# Reading a nanobody interface, swap by swap

The surface this nanobody covers is built from several helices, a few strands and short stretches of loop. It mixes leucines, prolines and alanines with the long, charged side chains of arginine, lysine and glutamate. It belongs to a DUF218 domain-containing protein from the Parcubacteria group, and the sequence may be just one domain of that protein.

Target sequence: MSPDAIIVFPAGIVPLNDVKTEWRSTTYDENDAFGTLGGHDRVRAAALLARRYPTAAVVTTSHTLGRPAPTLADVYENELIGLGVARERILKEESSNTTRAGLVASLELARRKRWKRLLFVSSGFHVPRIRAFLEQEHNDIDVKCAASEPLLSAADPSFAAQFAAVQDTPAYKKRLVSEERGIQAIKSGDYRSASAEDKLEREA

Starting nanobody: EVQLVESGGGLVQAGESLRLSCAASGSIFDALALGWYRQPPGKQREGVAAILPYDLTFYAESVKGRFAISKANAKNTVYLQMNSLRPEDTAVYYCKVVLGLSQYWGQGTQVTVSS

Backbone model:
Amino acid sequence: MSPDAIIVFPAGIVPLNDVKTEWRSTTYDENDAFGTLGGHDRVRAAALLARRYPTAAVVTTSHTLGRPAPTLADVYENELIGLGVARERILKEESSNTTRAGLVASLELARRKRWKRLLFVSSGFHVPRIRAFLEQEHNDIDVKCAASEPLLSAADPSFAAQFAAVQDTPAYKKRLVSEERGIQAIKSGDYRSASAEDKLEREA
Amino acid sequence: EVQLVESGGGLVQAGESLRLSCAASGSIFDALALGWYRQPPGKQREGVAAILPYDLTFYAESVKGRFAISKANAKNTVYLQMNSLRPEDTAVYYCKVVLGLSQYWGQGTQVTVSS
């Protein structure tokens, strides 16, 4: 069964110059300053999936971290285009400022488009928290999640070695601890999502 | 914790086939990825095949058309059918399952292909 849409959950964005006129998605080289790892690999995975499912729409999500920064959705769209995803396949959701808000917005878009099957794409460390939020949403849309790193590792042997090394880094291990805490908080009802402004301050 | 046990390796002649199995001690229904990796003598471990959501499969270029990955959720088992085996396929083969925040590896099974 093919998805009707591929939804890319962003990790964050980083300025490429001091005057902040150019931006990219995050990598695994970002320290805790940005709080989010592996954004570009989410883009790469989504582009690979878009080629595999040529009729699927591709949705990028999330609002600006604050002017003059662009929206995360816009930066991720531009990188998808750079990887060969046709612009007319891409829809931007530019209002959500948390994982949960992006998830809810994606489900609302799916209902409006009458999409029945969604494929969420994010980093392996992020997918379990997305699934925890999905369990709290009562919806009739078939949603599956794809982790970027296993997909890229399967498609590219050189990435598999790189990612094995990334998993040993303190930054990656710290992210896993944060994700586990978030999942437990969701299950207990104590969860609080960080705003996009909070992410920008940590990422700057 | 999930434990993975590979089986089906052995010594074969070039051109023959083998089927590897990876039995999981728990459910693999919600796995984010199911895969086979191999480590040839003196080389780094490399990806061989994976199965992802929507039954999306990926293969290393060197095995495409010769190997097939599959799964049986009801048996919590991942398979690798290896056809037209070549001496360069000689390696220890590992099963990998990604569940939640964790990844699990089997202990490996030796495949040796003689010329």
């Amino acid at each position: 069964m093919s998805p009707d849409a591929i939804i890319v959950f962003p990790a964050g964005i980083v300025p490429l110059n001091d005057v902040k006129t150019e931006w990219r998605s995050t990598t695994y080289d970002e320290n805790d300053a940005f709080g989010t790892l592996g954004g570009h690999d989410r883009v790469r995975a989504a582009a690979l999936l878009a080629r595999r499912y040529p009729t699927a729409a591709v949705v990028t999500t999330s609002h600006t971290l604050g002017r003059p920064a662009p929206t995360l959705a816009d930066v991720y769209e531009n990188e998808l285009i750079g990887l060969g995803v046709a612009r007319e396949r891409i829809l931007k959701e530019e209002s959500s400022n948390t994982t949960r808000a992006g998830l809810v917005a994606s489900l609302e878009l799916a209902r409006r488009k009458r999409w029945k099957r969604l494929l969420f794409v994010s980093s392996g460390f992020h997918v379990p928290r997305i699934r925890a939020f999905l369990e709290q949403e009562h919806n009739d849309i078939d949603v599956k999640c794809a982790a970027s790193e296993p997909l890229l590792s399967a498609a590219d042997p050189s990435f598999a070695a790189q990612f094995a090394a990334v998993q040993d880094t303190p930054a990656y291990k710290k992210r896993l601890v944060s994700e586990e805490r978030g999942i437990q908080a969701i299950k207990s009802g104590d969860y609080r999502s960080a705003s996009a402004e909070d992410k920008l301050e940590r990422e700057a | 914790e999930v434990q993975l046990v590979e089986s089906g390796g052995g010594l074969v002649q070039a051109g023959e086939s083998l089927r590897l199995s990876c039995a999981a001690s728990g459910s693999i229904f919600d796995a984010l990825a199911l895969g086979w990796y191999r480590q040839p003598p003196g080389k780094q471990r490399e990806g061989v095949a994976a199965i992802l959501p929507y039954d999306l499969t990926f293969y290393a270029e060197s095995v495409k058309g010769r190997f097939a990955i599959s799964k049986a959720n009801a048996k919590n088992t991942v398979y690798l059918q290896m056809n037209s085996l070549r001496p360069e396929d000689t390696a220890v083969y590992y099963c990998k399952v990604v569940l939640g925040l964790s990844q699990y590896w089997g202990q490996g099974t030796q495949v040796t292909v003689s010329s």

Numbering runs sequentially along each chain and follows no antibody scheme. All structures here are computed, and every outcome rests on a predicted interface, with no affinity measured.

At the start, the binder's CDR1 loop lies by target V127, R131 and P150. CDR2 stretches from target L48 and L151 to the strands bearing L119 and K144, while CDR3 meets the helices bearing F125 and I183. Each step applies one or two swaps to the current lead, the best design so far.

## Step 1: L32D and L101F

Binder L32, in CDR1, rests on target V127 and A147. Binder L101, in CDR3, sits against target F125, P128, E179, E180 and I183. With both swapped, the design ranks far lower, and the starting nanobody remains the current lead.

No reliable binding mode emerges. Aspartate puts a charge against nonpolar residues and phenylalanine adds a rigid ring, so either could be responsible.

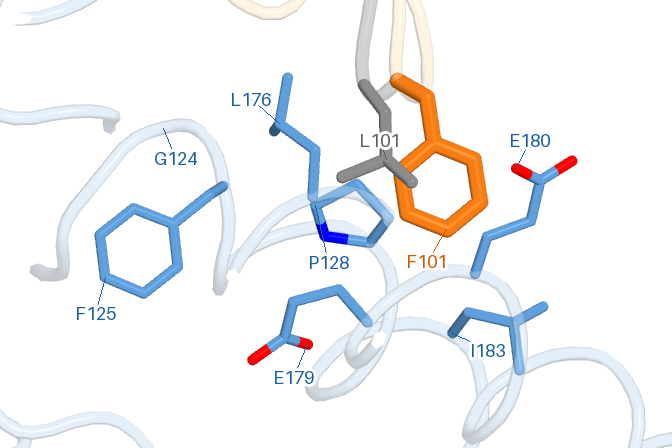
L101F near target F125, P128, E179, E180 and I183, with the old side chain in gray, the new one in orange and target residues in blue. Here and below, any dashes link polar atoms that lie close in one sampled model; some don't hold up in repeat predictions, and the text doesn't count them.

## Step 2: G100P

Binder G100, in CDR3, only grazes target G124 and P128. Proline here is predicted to weaken binding and is not kept.

The new ring does lie against target P128, but neighbouring binder L101 loses target F125, E179 and E180. Proline restricts the backbone, and it probably pulls the leucine out of position. A local gain can come at a cost next door.

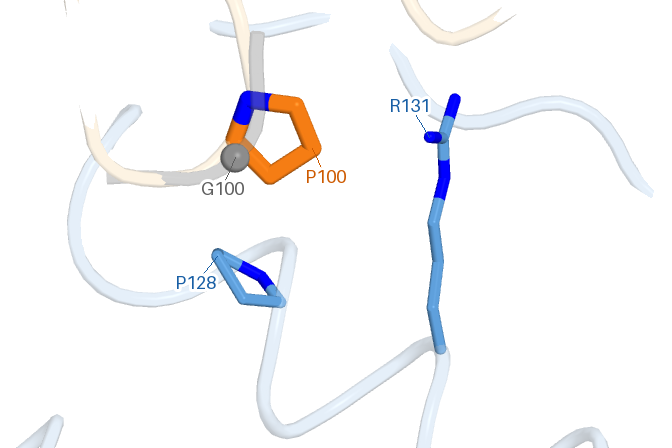
G100P beside target P128 and R131.

## Step 3: A31E and L101Y

Binder A31, in CDR1, just brushes target R131, while L101 occupies its site between target F125 and I183. The pair is predicted to be strongly deleterious and is dropped.

The model cannot place this variant with confidence. Glutamate near arginine might suggest a salt bridge, but any such benefit is invisible here. Tyrosine may be too large for the leucine's site, although the two effects cannot be separated.

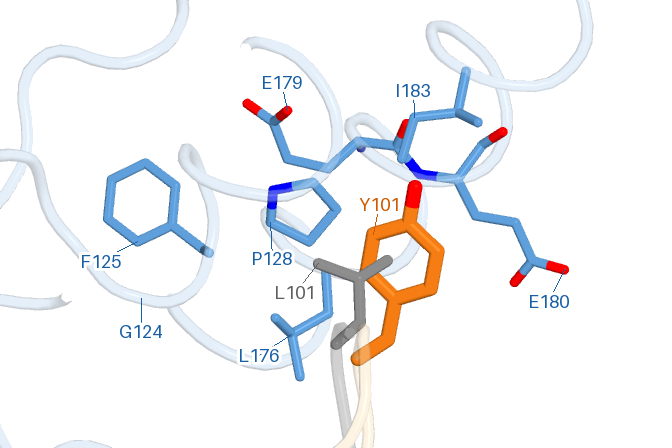
L101Y among target F125, P128, L176, E179, E180 and I183.

## Step 4: L101E

Here binder L101 changes alone, giving up the leucine that touches target F125, P128, E179, E180 and I183. The variant ranks far below the current lead.

Its position on the target is uncertain. A carboxylate would probably be poorly solvated among the nonpolar residues and repelled by the two target glutamates.

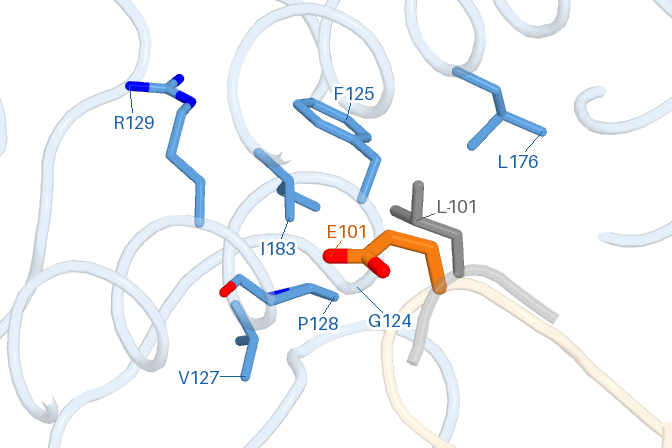
L101E, laid onto the earlier design's pose, near target F125, P128, R129 and I183.

## Step 5: L56V

Binder L56, in CDR2, leans on target R52 and Y53. With valine the design ranks higher and becomes the current lead.

V56 keeps both partners and adds target L49. In the framework, binder Y37 now meets target A160, and binder Q44 meets target A161. Valine branches at its beta carbon, close to the backbone, a shape that may let the nanobody settle differently against the surface.

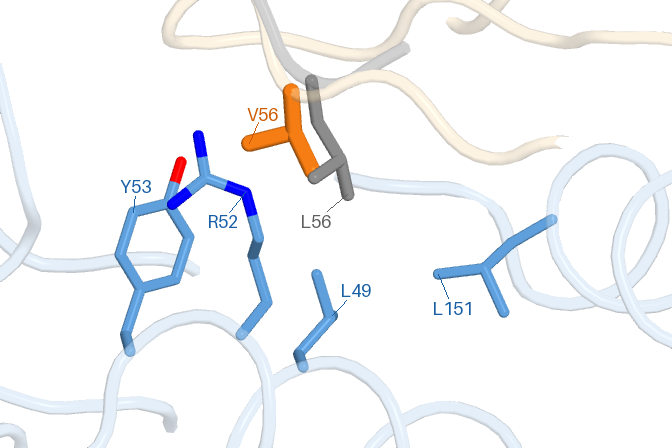
L56V beside target L49, R52, Y53 and L151.

## Step 6: L32I and A33K

In the current lead, binder L32 touches target V127, P128 and R131, and its CDR1 neighbour A33 rests on target P150. These swaps are predicted to weaken binding greatly, so neither is kept.

No convincing complex is found. Lysine likely needs more room than alanine leaves, and it brings a charge. Isoleucine also changes the shape at position 32, so the blame cannot be assigned.

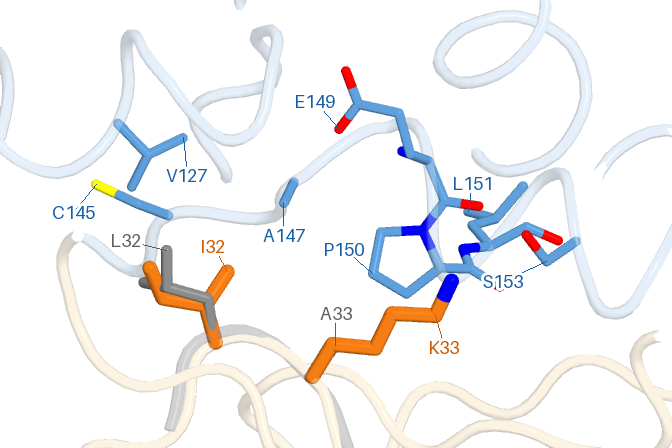
L32I and A33K, laid onto the earlier design's pose, near target V127, A147, P150 and L151.

## Step 7: L32W

Binder L32, against target V127, P128 and R131, is now replaced alone by the largest side chain. The design ranks much lower and is set aside.

The prediction gives no dependable placement. Tryptophan is hydrophobic too, so the likely problem is its size and shape against this helix.

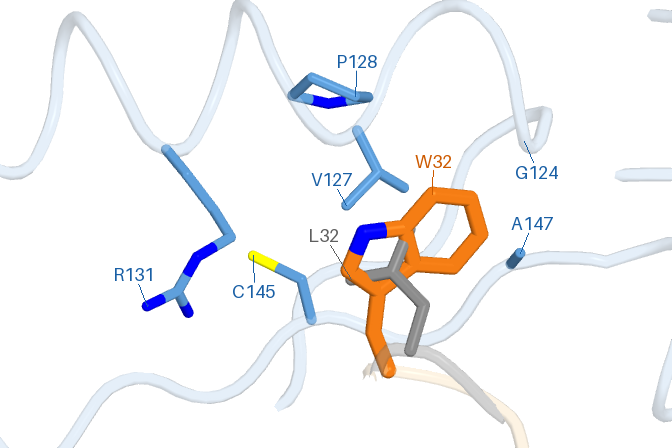
L32W near target V127, P128, R131 and A147.

## Step 8: Y54W and F58P

Both positions are in CDR2. Binder Y54 lies on target P3, R117, L119 and K144 and hydrogen-bonds to the backbone of target L118 and D142. Binder F58 covers target L48, L49, R52 and L151. Together the swaps are predicted to be beneficial, and both enter the current lead.

W54 gives up those hydrogen bonds but keeps the four packing partners and adds target L118. P58 touches only target L151 and A154. The broad indole may suit the strands and the aliphatic stems of arginine and lysine, but neither swap is tested alone.

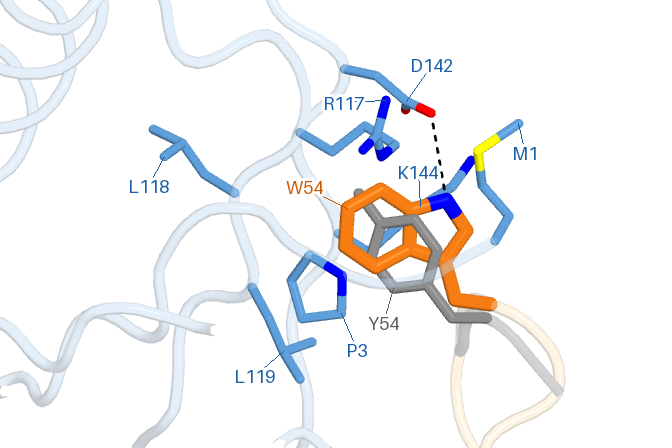
Y54W against target P3, R117, L118, L119, D142 and K144.

## Step 9: L32W and W54T

Binder L32 contacts target V127, P128 and R131, and binder W54 spans target P3, R117, L118, L119 and K144. The double variant falls far down the ranking, leaving the current lead unchanged.

It has no trustworthy docked structure. Threonine would cover much less of the strands, but L32W is already very costly by itself, so this step says little about position 54.

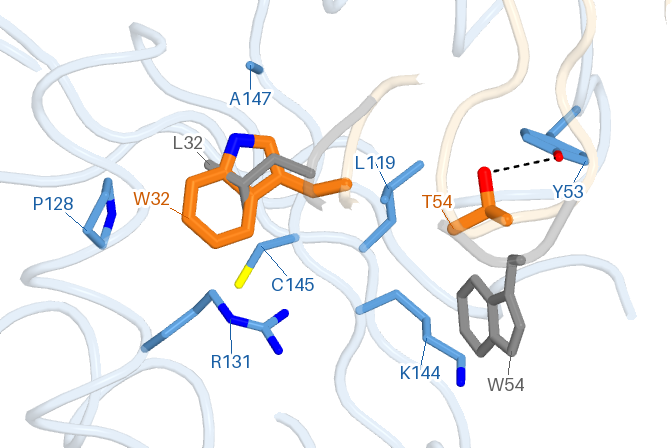
W54T and L32W with target L119, P128, R131, K144 and A147.

## Step 10: P53R and L101Y

Binder P53, in CDR2, sits on target K144 and C145, and binder L101 holds its usual site by target F125 and I183. A large loss of binding is predicted, and the pair is discarded.

The binding mode is unresolved. Arginine would bring positive charge next to a lysine and remove proline's restraint on the loop. L101Y is also shared with step 3, which makes it a suspect without isolating it.

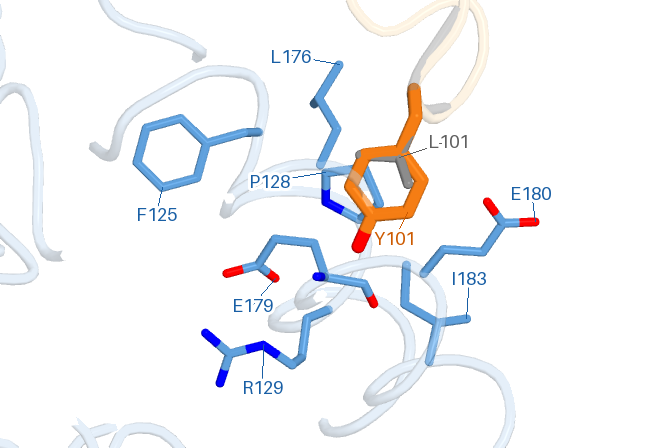
L101Y, laid onto the earlier design's pose, near target F125, P128, E179, E180 and I183.

## Step 11: D30S and L32F

In CDR1, binder D30 makes a backbone hydrogen bond to target R131, and L32 touches that arginine along with target V127 and P128. This combination ranks far lower and goes no further.

Again the model settles on no clear arrangement. Serine could keep a backbone bond, though it removes a negative charge near the arginine. Phenylalanine may crowd the helix, as tryptophan seems to.

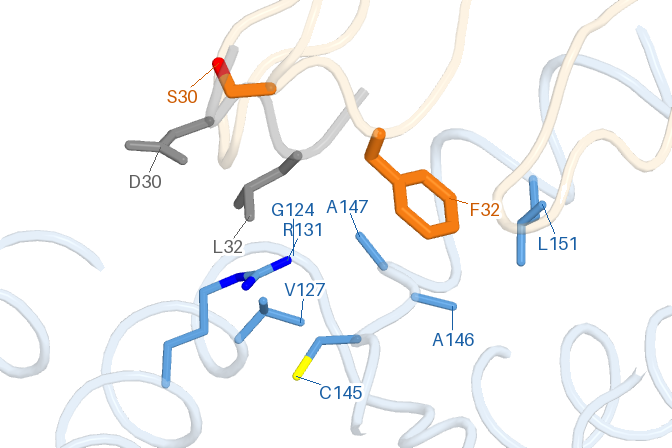
L32F and D30S near target V127, R131, C145 and A147.

## Step 12: L32N and G100L

Binder L32 rests on target V127, P128 and R131, while binder G100 makes only glancing contact with target P128. The swaps are predicted to be highly deleterious, and the current lead stands.

There is no credible structure from which to read new contacts. Asparagine is close to leucine in size but polar, and leucine at 100 adds bulk while reducing backbone freedom. Either might disturb the fit around target P128.

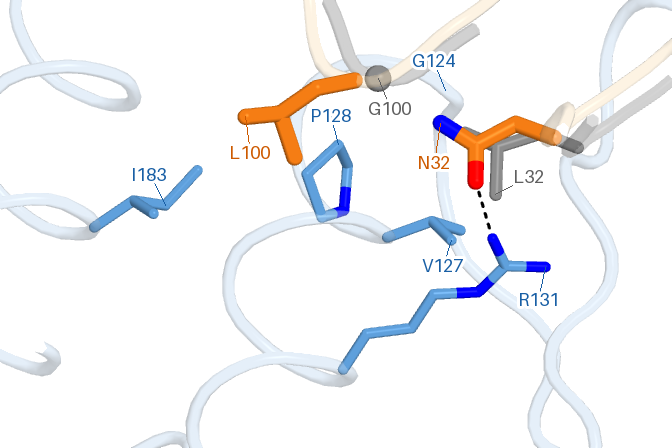
L32N and G100L near target G124, V127, P128 and R131.

## Step 13: P58F and Y59W

Binder P58 touches target L151 and A154, and Y59, next along CDR2, only skims target A154. Restoring phenylalanine while adding tryptophan is predicted to strengthen binding, and the current lead takes both.

F58 covers target L48, L49 and L151, a leucine cluster that should suit an aromatic ring. W59 merely brushes target A154 and A155. The contacts point toward F58 and hint that the proline was a passenger in step 8, but the paired swaps leave this unproven.

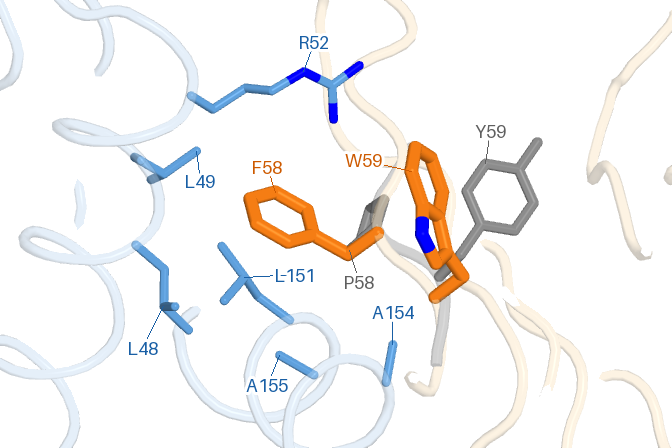
P58F and Y59W beside target L48, L49, L151, A154 and A155.

## Step 14: L32W

With CDR2 revised, tryptophan again replaces binder L32, which still meets target V127, P128 and R131. The result ranks far lower and is not carried forward.

This time the contacts can be read: W32 touches target G124, V127, P128 and A147 but loses R131. Those contacts alone do not explain so large a drop. The ring may be accommodated only at the expense of the surrounding fit.

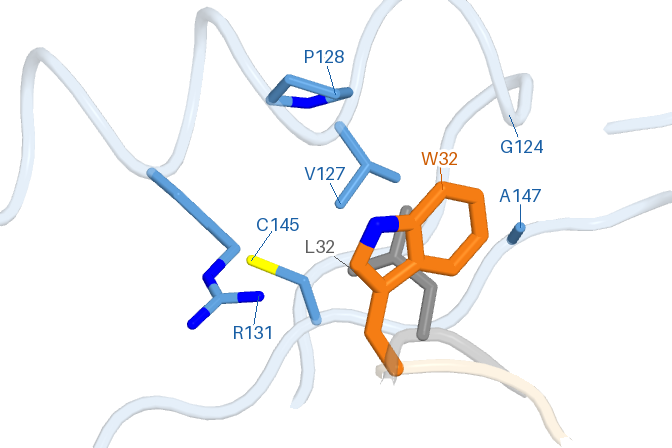
L32W among target G124, V127, P128, R131 and A147.

## Step 15: L101V

Binder L101 reaches target F125, P128, E179, E180 and I183. Shortening it to valine is predicted to weaken binding sharply, so leucine stays.

The variant cannot be confidently positioned. Valine is nonpolar but probably too short to span the site. Together with step 4, this suggests that position 101 needs both hydrophobicity and leucine's reach.

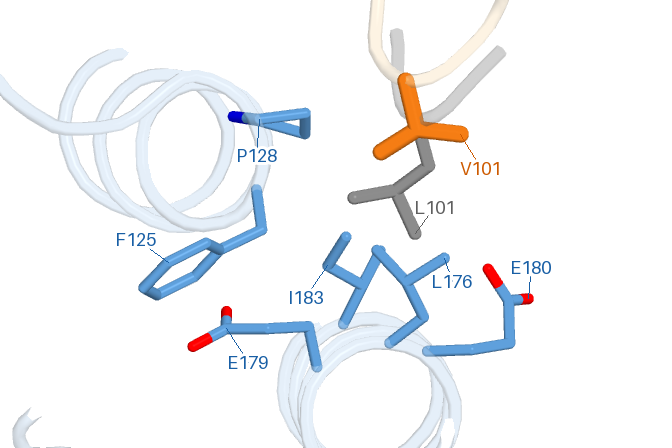
L101V near target F125, P128, E179, E180 and I183.

## Step 16: V56I

In the current lead, binder V56 contacts only target Y53. Isoleucine ranks far higher and is carried forward.

I56 touches target L49, Y53 and L119, linking a helix to a strand. In the framework, binder G47 gains a backbone-to-backbone hydrogen bond with target P157, and binder A60 comes to rest on the same proline. Isoleucine keeps valine's beta branch and adds a carbon, which plausibly fills the site better. Since the original leucine has the same atoms, shape appears to matter as well as size.

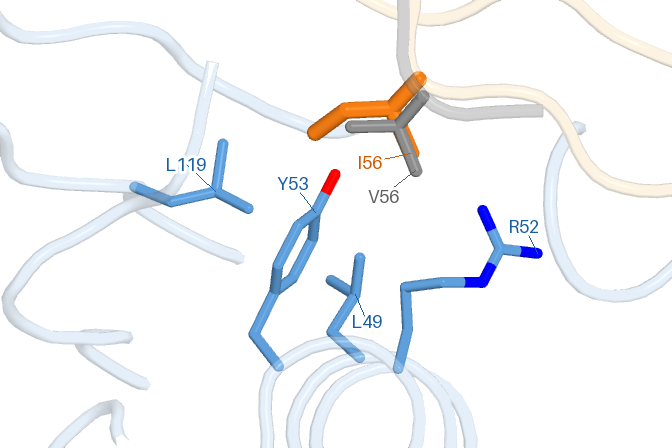
V56I beside target L49, R52, Y53 and L119.

## Step 17: L52F and T57I

In CDR2, binder L52 lies on target L151, and binder T57 makes a backbone hydrogen bond to target R52. The pair is predicted to be strongly deleterious and is rejected.

F52 spreads over target P150, L151 and A154, while I57 loses the hydrogen bond and hardly reaches target R52. Binder L32 trades target P128 and R131 for A147, and binder Y37 loses target S153. Binder P53 and F58 gain target C145 and A154, respectively. The nanobody seems to shift away from useful contacts, though either swap could cause this.

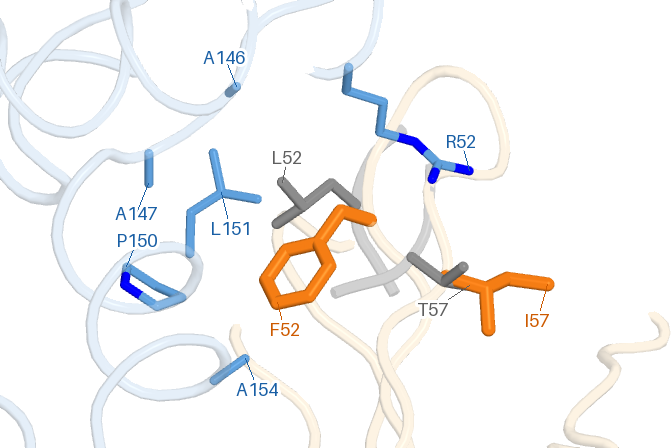
L52F and T57I near target R52, P150, L151 and A154.

## The overall best design

The design from step 16 is the best overall. It carries Y54W, L56I and Y59W, ranks far above the start and has a confidently predicted interface.

Final sequence: EVQLVESGGGLVQAGESLRLSCAASGSIFDALALGWYRQPPGKQREGVAAILPWDITFWAESVKGRFAISKANAKNTVYLQMNSLRPEDTAVYYCKVVLGLSQYWGQGTQVTVSS

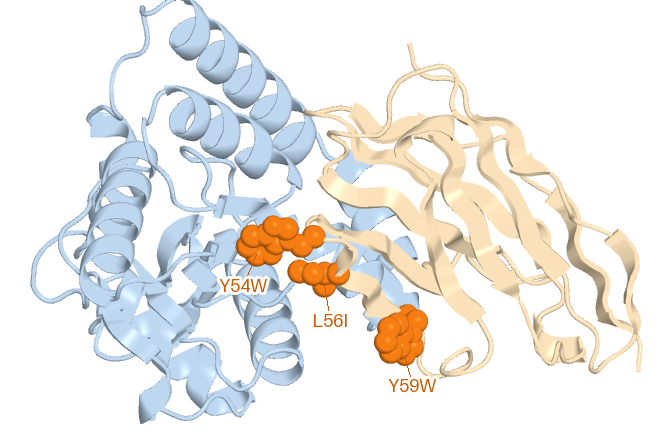
The whole final complex, with the target in pale blue, the binder in pale orange and side chains that differ from the start as orange spheres.

## What this target wants from a binder

The predictions favor leucine at binder positions 32 and 101, on the target surface around P128. Every variant that changes either ranks far lower. Single swaps argue directly against tryptophan at 32 and glutamate or valine at 101, while the other replacements come only in pairs. Glycine at 100 is preferred to proline, apparently because it leaves L101 in place.

In CDR2, the predictions favor a beta-branched hydrophobic residue at 56, especially isoleucine, against target L49, Y53 and L119. Less certainly, they favor tryptophan at 54 over the target strands, where it also hydrogen-bonds to target D142 in the final model, and phenylalanine at 58 on the leucine cluster. The contribution of W59 is unclear.

The favored design also keeps backbone hydrogen bonds from binder D30 to target R131 and from binder T57 to target R52, and lays its framework along target S153 to A161. On these predictions, avoid burying charge in the nonpolar sites, resizing the two key leucines, or adding bulk that displaces neighbouring contacts.